# Side-chain choices in an antibody against a bacterial monooxygenase

The target is a bacterial antibiotic biosynthesis monooxygenase: MIEAVSKLFAKEDKIEDLISVFKEMVEPTKKEKGYILYEMYQDKDNPSVLIVLEQWESKEDFDAHCSSEHFYRIVPQMLACMDKESEVNICHRVA

The starting binder is an antibody Fv: VH: QVQLVQSGAEVKKPGASVKVSCKASGYNIELYAMNWMRQAPGQGLEWMGWILKWFDAITYADKFQGRVTFTLDTSISTAYMELSRLRSDDTAVYYCARALNLGLFFIPAKWGQGTLVTVSS VL: DVVMTQSPLSLPVTLGQPASISCRSSQSVLHLGPVNFLHWYLQKPGQSPQLLIYLASLQYWGVPDRFSGSGSGTDFTLKISRVEAEDVGVYYCMQSLHEPYTFGQGTKLEIK

The two are predicted to dock like this:
Amino acid sequence: MIEAVSKLFAKEDKIEDLISVFKEMVEPTKKEKGYILYEMYQDKDNPSVLIVLEQWESKEDFDAHCSSEHFYRIVPQMLACMDKESEVNICHRVA
Amino acid sequence: QVQLVQSGAEVKKPGASVKVSCKASGYNIELYAMNWMRQAPGQGLEWMGWILKWFDAITYADKFQGRVTFTLDTSISTAYMELSRLRSDDTAVYYCARALNLGLFFIPAKWGQGTLVTVSS
Amino acid sequence: DVVMTQSPLSLPVTLGQPASISCRSSQSVLHLGPVNFLHWYLQKPGQSPQLLIYLASLQYWGVPDRFSGSGSGTDFTLKISRVEAEDVGVYYCMQSLHEPYTFGQGTKLEIK
């Protein structure tokens, strides 16, 4: 199982655009082999900070997501809404 | 903040090898591809290849195949480029550069300061 | 190998005036419809290259809005709307679709 936490930093005037573009990623991602969780949350105190939680059955399934057609098409649009590079952590549950 | 700090300048004789280090901080070196480029004095940029530990994948530009080796030591967050059988036309500044993003976007984005390798007899 | 051809190779510009640099690839760098794997770098005197524009038209973080990129397929343009003194250096286009990844020859921008 792969678990990933990503913190995204939206441009203040692009917050809704980033959310909208991410929503376009959701439906294709749910159809992928090994999909478990793919959700975006907004920081309550800092609306320009968005957190993506992902879970995949295997590393191979996560890697396939990162090389998918929708990843190539949509990620550049997400990057255009961001103020700086994201922070990505590959995790494992400890509690 | 992402930083790449390369090893110091080196002077080598033809036929020797050189190993340039690139110490990464501010991110997980396993997740992003590390590109290597070089630039001969007064010349343009030349891509040498990349290494990505997450996929256990390495690509060498054909020109350097058989002479170049990329490695990572993840315990010290350091990438290495070794070039063997050096010739005088290998005199260049060698750069490491981390990819812009995860996945198959191998765009050199964050560059090290460069390492001058001089090959002379 | 994909040949990246820049024009002009030398670009003297008056401060505050616009500048434009062309890059042409010998093969298309367009992948799967909308994505062009074409990038622009500036190498200031004595420095490492720095990314300005990626995927033809996207500004890298921290790059001033006066820098813009356009084009698709084989023909690309970098524009600087108003040249400032800190814009001096050598500009390179680069493609990352076809291995080996290749750079243009460079365009040296100078203030005249």

The site spans a helical stretch from K59 to A80, a loop from M82 to E85, and the strand residues I2, V88 and I90. Binder residues are marked VH or VL and numbered sequentially along each chain; unmarked residues belong to the target. Every complex here is a model, and every binding outcome is predicted rather than measured. Each variant is compared with the parent, the best design up to that point.

## VL CDR2 and the target loop

Q: VL W61 lies against L79 and the M82–E85 loop, hydrogen bonding to the M82 backbone. Which prediction fits the VL W61N variant: better, worse or tie?

A: Worse. Asparagine keeps only the contact with K84. It is probably too small to cover the loop as the indole ring does, and the hydrogen bond is gone.

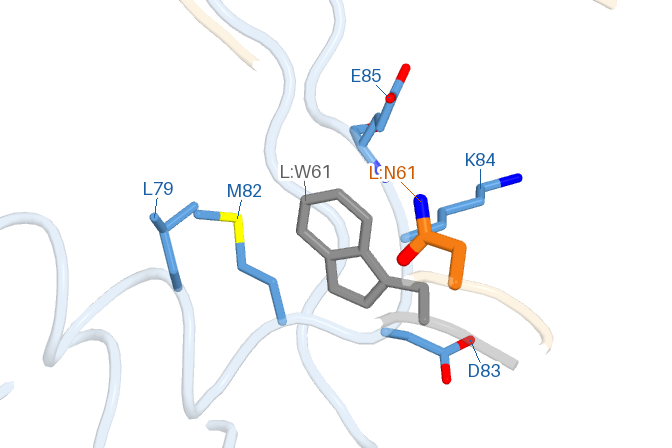
VL W61N, with the old side chain gray, the new one orange, and target L79 and M82–E85 blue. These views use one predicted model apiece and draw its polar contacts as dashes; only those that persist from model to model count as bonds in the text.

Q: Were the binder to carry VL W61L, putting leucine in place of that same ring, how would it fare against the parent?

A: Likely on par. Leucine rests against K84 and E85. Elsewhere, VH N101 takes over from VL Y54 at L79, and VH L104 gains a backbone hydrogen bond to Y72. These adjustments may offset the smaller side chain. As with every tie, the parent stays.

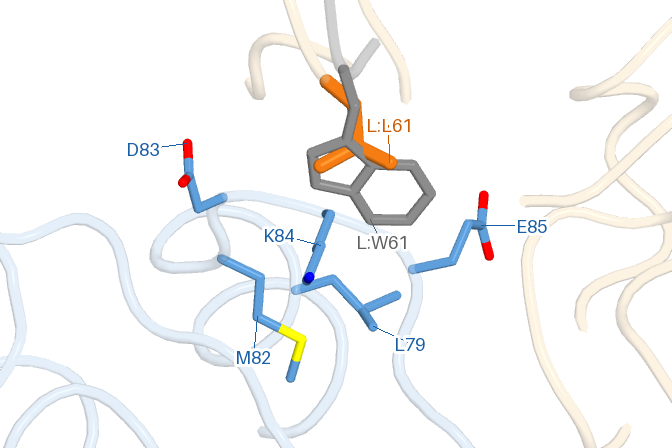
VL W61L beside target L79 and M82–E85.

Q: True or false: VL W61K, which trades the loop-covering tryptophan for lysine, weakens predicted binding.

A: True, it is predicted to be weaker. Lysine only grazes K84 and E85, forming no salt bridge with the loop's acids. VH gains contacts with C66, Y72 and L79 but loses others with S67, V88 and I90. A flexible, charged chain seems a poor substitute for close packing here.

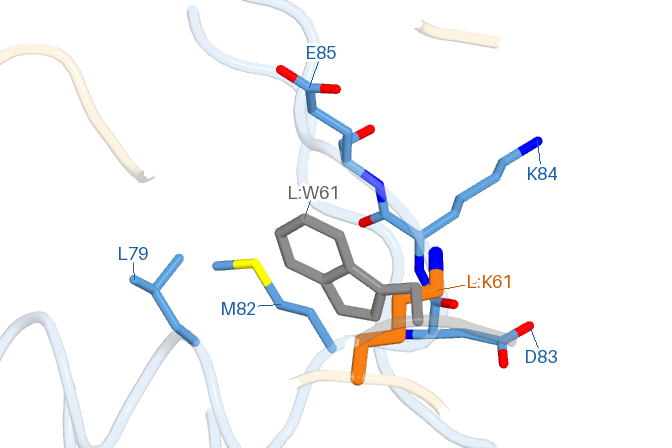
VL W61K beside target L79 and M82–E85.

## VH CDR3 and the strand

Q: VH L102 sits against V88. True or false: with VH L102P, the modelled binder no longer binds as well as the parent.

A: False; it is predicted to bind about as well. Proline also meets V88, so either nonpolar side chain appears adequate for this contact.

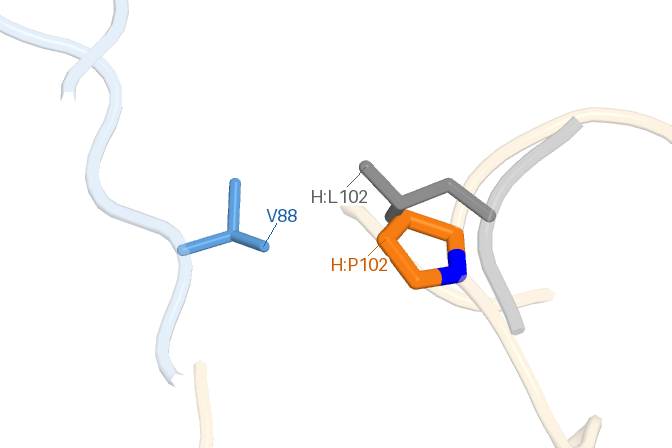
VH L102P beside target V88.

## Around L79 and the loop

Q: VL W61D puts a short acid where tryptophan spans L79 and the loop. In which direction does it push predicted binding?

A: Nowhere much; it stays put. Aspartate contacts K84 and hydrogen bonds to the E85 backbone, despite their like charges. VH L100 and VL Y60 also engage E85, while some helix contacts shift or disappear. Both tolerated replacements, leucine and aspartate, keep a hold on E85 that asparagine and lysine lack, which may explain the split.

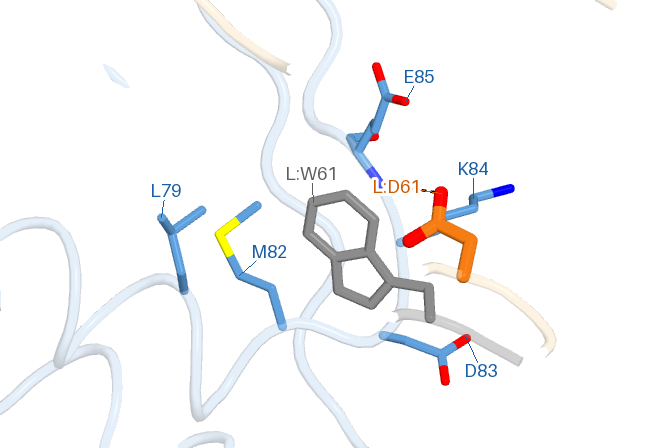
VL W61D beside target L79 and M82–E85.

Q: The framework residue VL Y54 leans on L79. Tag the prediction for VL Y54R: better, worse or tie.

A: Tie. Arginine only brushes L79, suggesting that the tyrosine's contact contributes little.

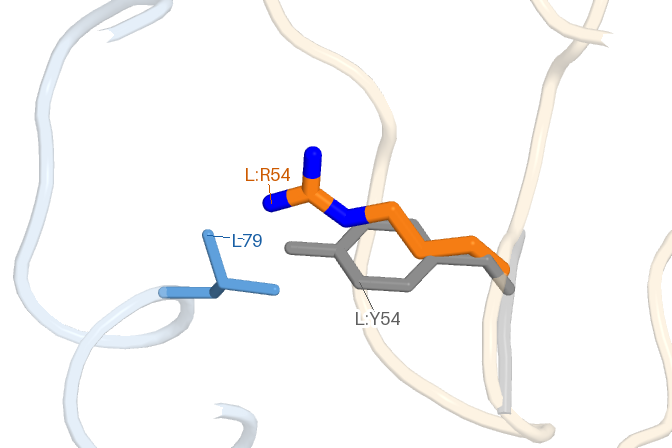
VL Y54R beside target L79.

## VH CDR2 and the helix

Q: VH F55 presses against D63. Were the binder to carry VH F55S, how would it compare with the parent?

A: Likely better. Serine gives up the D63 contact and just reaches K59. A nonpolar ring against a carboxylate can screen it from water without supplying a hydrogen bond, and a small polar residue may relieve that cost. VH F55S is carried forward.

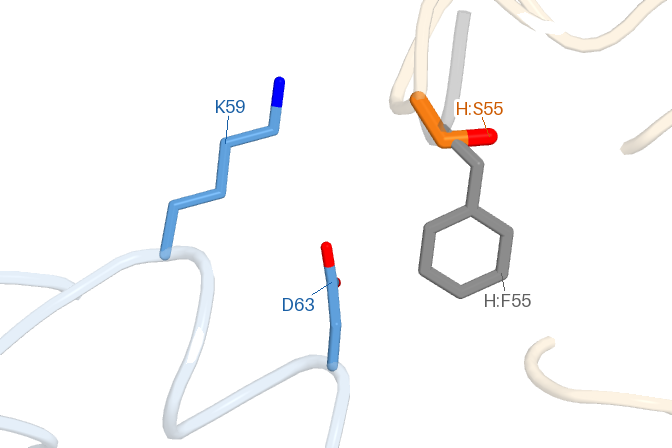
VH F55S beside target K59 and D63.

## VL along the helical face

Q: In this parent, VL Y54 only skims L79. True or false: VL Y54H makes for a weaker predicted binder.

A: False; computed binding barely shifts. Histidine skims L79 too, so the choice of ring seems unimportant at this marginal contact.

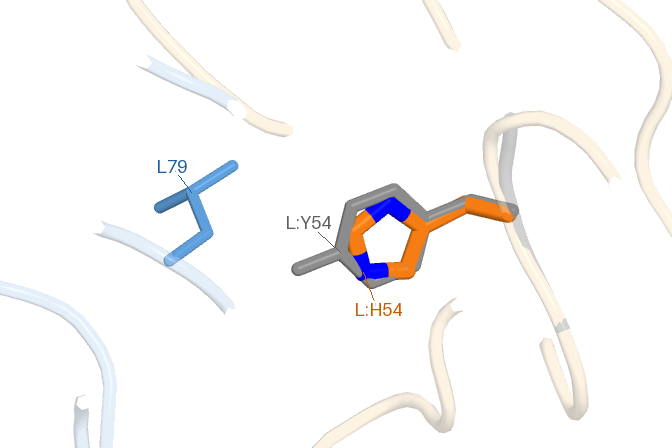
VL Y54H beside target L79.

Q: VL P34, in CDR1, has no consistent contact with the target. True or false: with VL P34L, predicted binding falls short of the parent's.

A: False; the variant is predicted to bind better. Leucine reaches E69 and R73, probably using the hydrocarbon portions of those charged side chains. This apparently outweighs the contacts lost between VH L104 and Y72, and between VH F105 and both V75 and P76. VL P34L joins VH F55S in the parent.

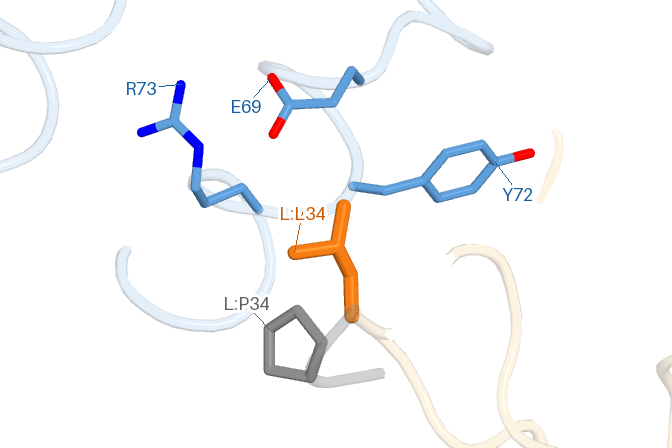
VL P34L beside target E69, Y72 and R73.

## The aromatic pair F71 and Y72

Q: VH F105, in CDR3, nestles against F71 and Y72. Which way does VH F105W move predicted binding?

A: Neither way. Tryptophan meets the same two residues, and its larger ring seems to add nothing useful.

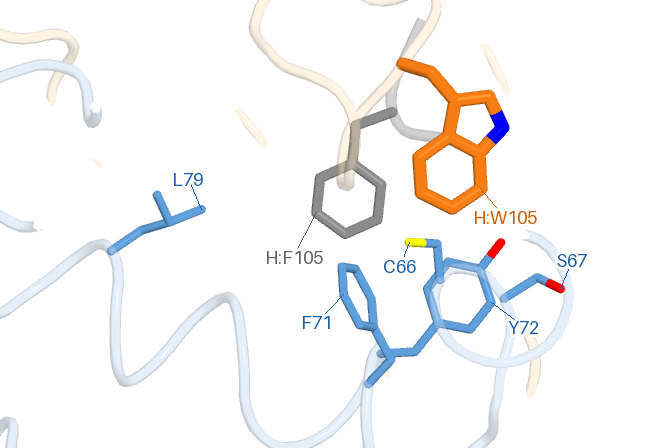
VH F105W among target C66, S67, F71, Y72 and L79.

Q: VH G103 makes only glancing contact with C66. Is the VH G103M variant predicted to be better, worse or tied?

A: Tied. Methionine extends to F71, yet the added contact brings no clear benefit. The cost of ordering a flexible side chain may cancel the gain.

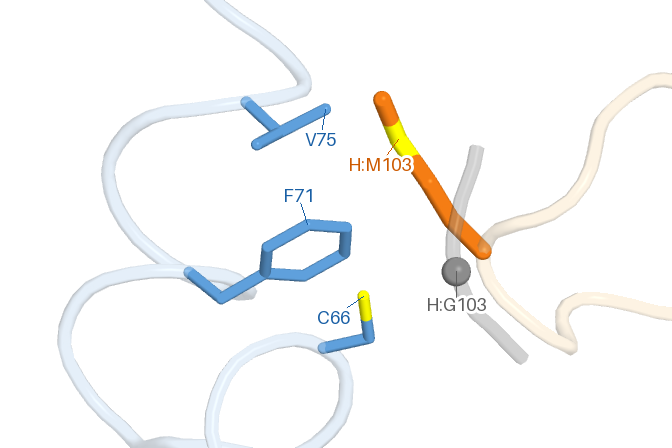
VH G103M beside target C66, F71 and V75.

Q: VL L32 rests on Y72. How would a binder carrying VL L32V fare relative to the parent?

A: Likely about the same. The shorter valine scarcely reaches Y72, which suggests that this particular contact is dispensable.

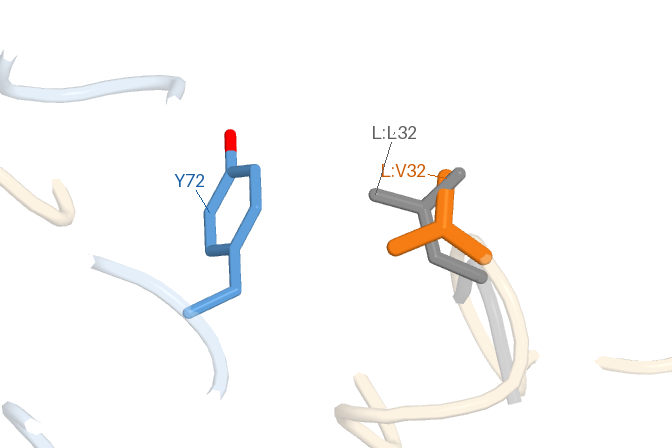
VL L32V beside target Y72.

## Where helix meets strands

Q: VH W54 contacts I2, K59, F62 and I90, with a backbone hydrogen bond to K59 and another hydrogen bond to D63. True or false: VH W54E weakens predicted binding.

A: True, the modelled binding is weaker. Those interactions vanish, and glutamate places its negative charge near D63. Lost packing, lost hydrogen bonds and repulsion probably all contribute, though this variant cannot separate them.

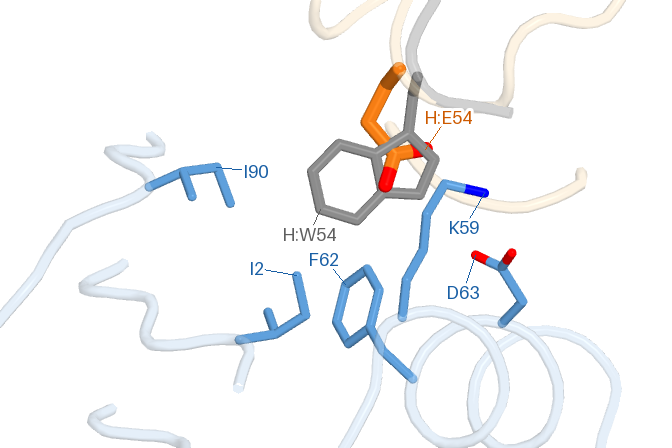
VH W54E among target I2, K59, F62, D63 and I90.

## The helical surface from F71 to L79

Q: VL V35 lies against Y72. True or false: with VL V35S, the binder is no longer expected to match the parent.

A: True, it is expected to bind less well. Serine hydrogen bonds to the Y72 backbone, and VH L104 and VH F105 regain their contacts with Y72, V75 and P76. Valine's nonpolar packing seems to be worth more, perhaps because serine must give up bonds to water to make its new one.

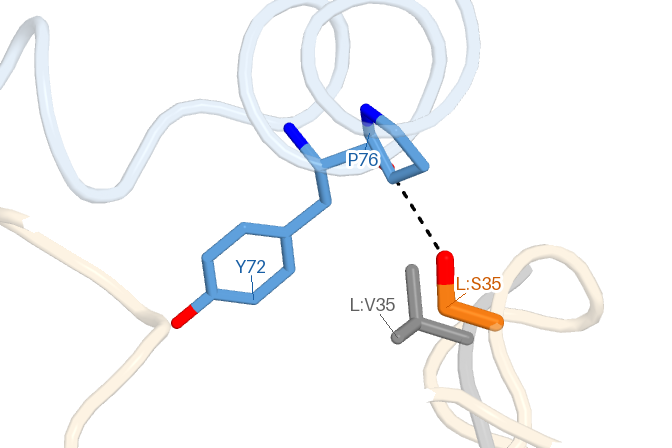
VL V35S beside target Y72 and P76.

Q: VL Y54N replaces the tyrosine that grazes L79. In which direction does it push computed binding?

A: Nowhere; it holds level. Asparagine makes no lasting contact. VL L58 moves from P76 to L79, while VH L104 and VH F105 pick up Y72 and V75, respectively. Together with the arginine and histidine variants, this suggests a permissive position.

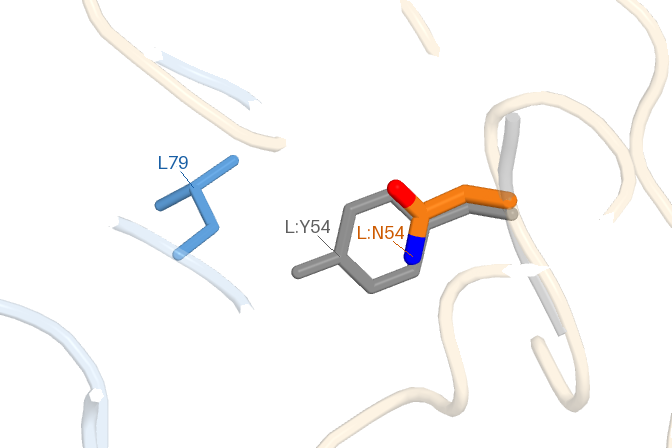
VL Y54N with target L79.

Q: VH F105L puts leucine in place of the ring touching F71 and Y72. Tag its prediction as better, worse or tie.

A: Tie. Leucine has no stable contact with the target, so the phenylalanine's packing appears to offer little net benefit.

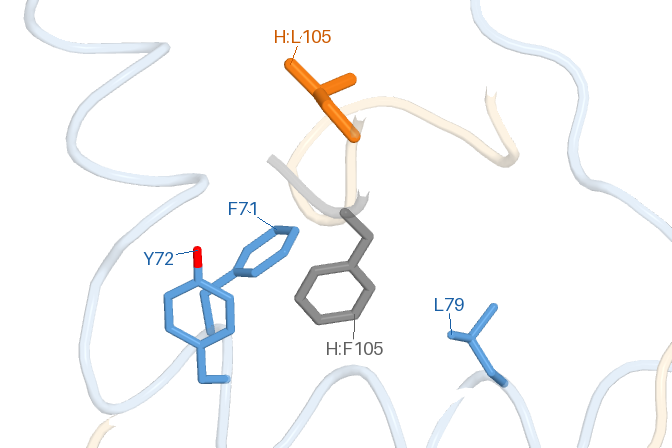
VH F105L with target F71, Y72 and L79.

Q: Were VH F105K to put lysine in place of that same ring by F71 and Y72, how would the binder fare against the parent?

A: Likely better. Lysine itself only brushes Y72, but VH L102 now settles against F71 and Y72, and VH G103 forms a backbone-to-backbone hydrogen bond with C66. Removing the ring cannot be the whole explanation, since leucine ties. Lysine's preference for water may favor a CDR3 arrangement that brings its neighbors onto the target. The replacement is kept.

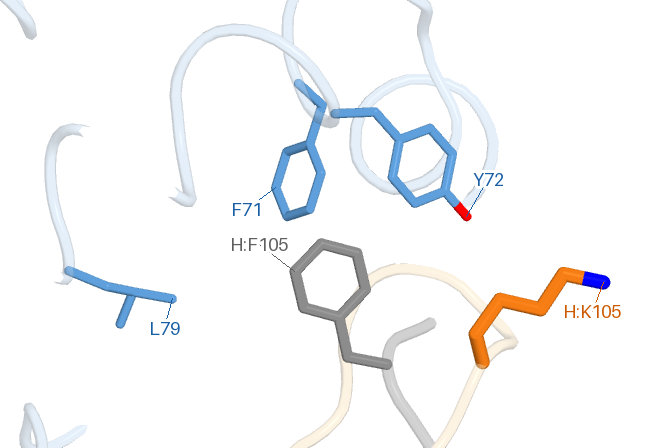
VH F105K with target F71, Y72 and L79.

## What the target wants

The best design combines VH F55S, VH F105K and VL P34L: VH: QVQLVQSGAEVKKPGASVKVSCKASGYNIELYAMNWMRQAPGQGLEWMGWILKWSDAITYADKFQGRVTFTLDTSISTAYMELSRLRSDDTAVYYCARALNLGLKFIPAKWGQGTLVTVSS VL: DVVMTQSPLSLPVTLGQPASISCRSSQSVLHLGLVNFLHWYLQKPGQSPQLLIYLASLQYWGVPDRFSGSGSGTDFTLKISRVEAEDVGVYYCMQSLHEPYTFGQGTKLEIK

It is predicted to bind far better than the starting design, and its interface is modelled with confidence.

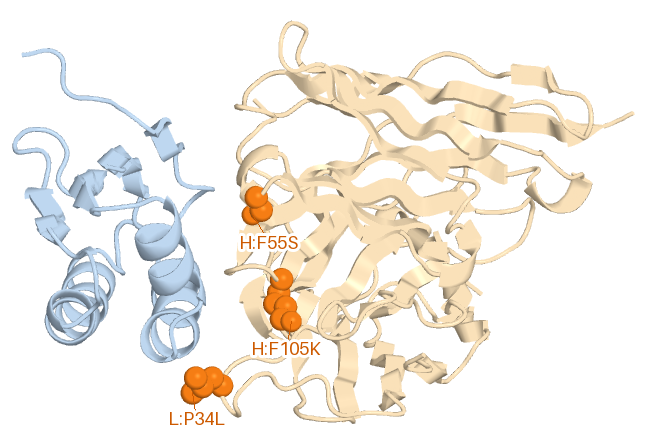
The whole final complex, with the target pale blue, the binder pale orange and the side chains that differ from the start as orange spheres.

The predictions favor a tryptophan on each of two patches. VH W54 covers K59, F62 and I90 while hydrogen bonding to K59 and D63. VL W61 covers L79 and the loop and bonds to the M82 backbone; leucine and aspartate can match it, but neither surpasses it.

Along the helical face, they favor nonpolar side chains, notably VL L34 against E69, Y72 and R73, and VL V35 against Y72 and P76. VL H31, VL L32 and VL F37 also surround Y72. In the best model, VH L102 covers F71, Y72 and V75, so its tolerance of proline while beside V88 may not carry over.

Other modelled contacts are untested by replacement: VH L31 on I90, VL L55 and VL L58 around P76, VH L100 on E85, and the salt bridge from VH R98 to E85.

More contact is not always preferred. The predictions favor small, polar serine at VH 55 and lysine at VH 105, although each touches the target less than the phenylalanine it replaces. Extra bulk at VH 103 or VH 105 brings no clear gain, nor does any replacement tried at VL 54. The choices they disfavor are glutamate at VH 54 beside D63, asparagine or lysine at VL 61, and serine at VL 35, each of which trades a well-packed hydrophobic side chain for a polar one.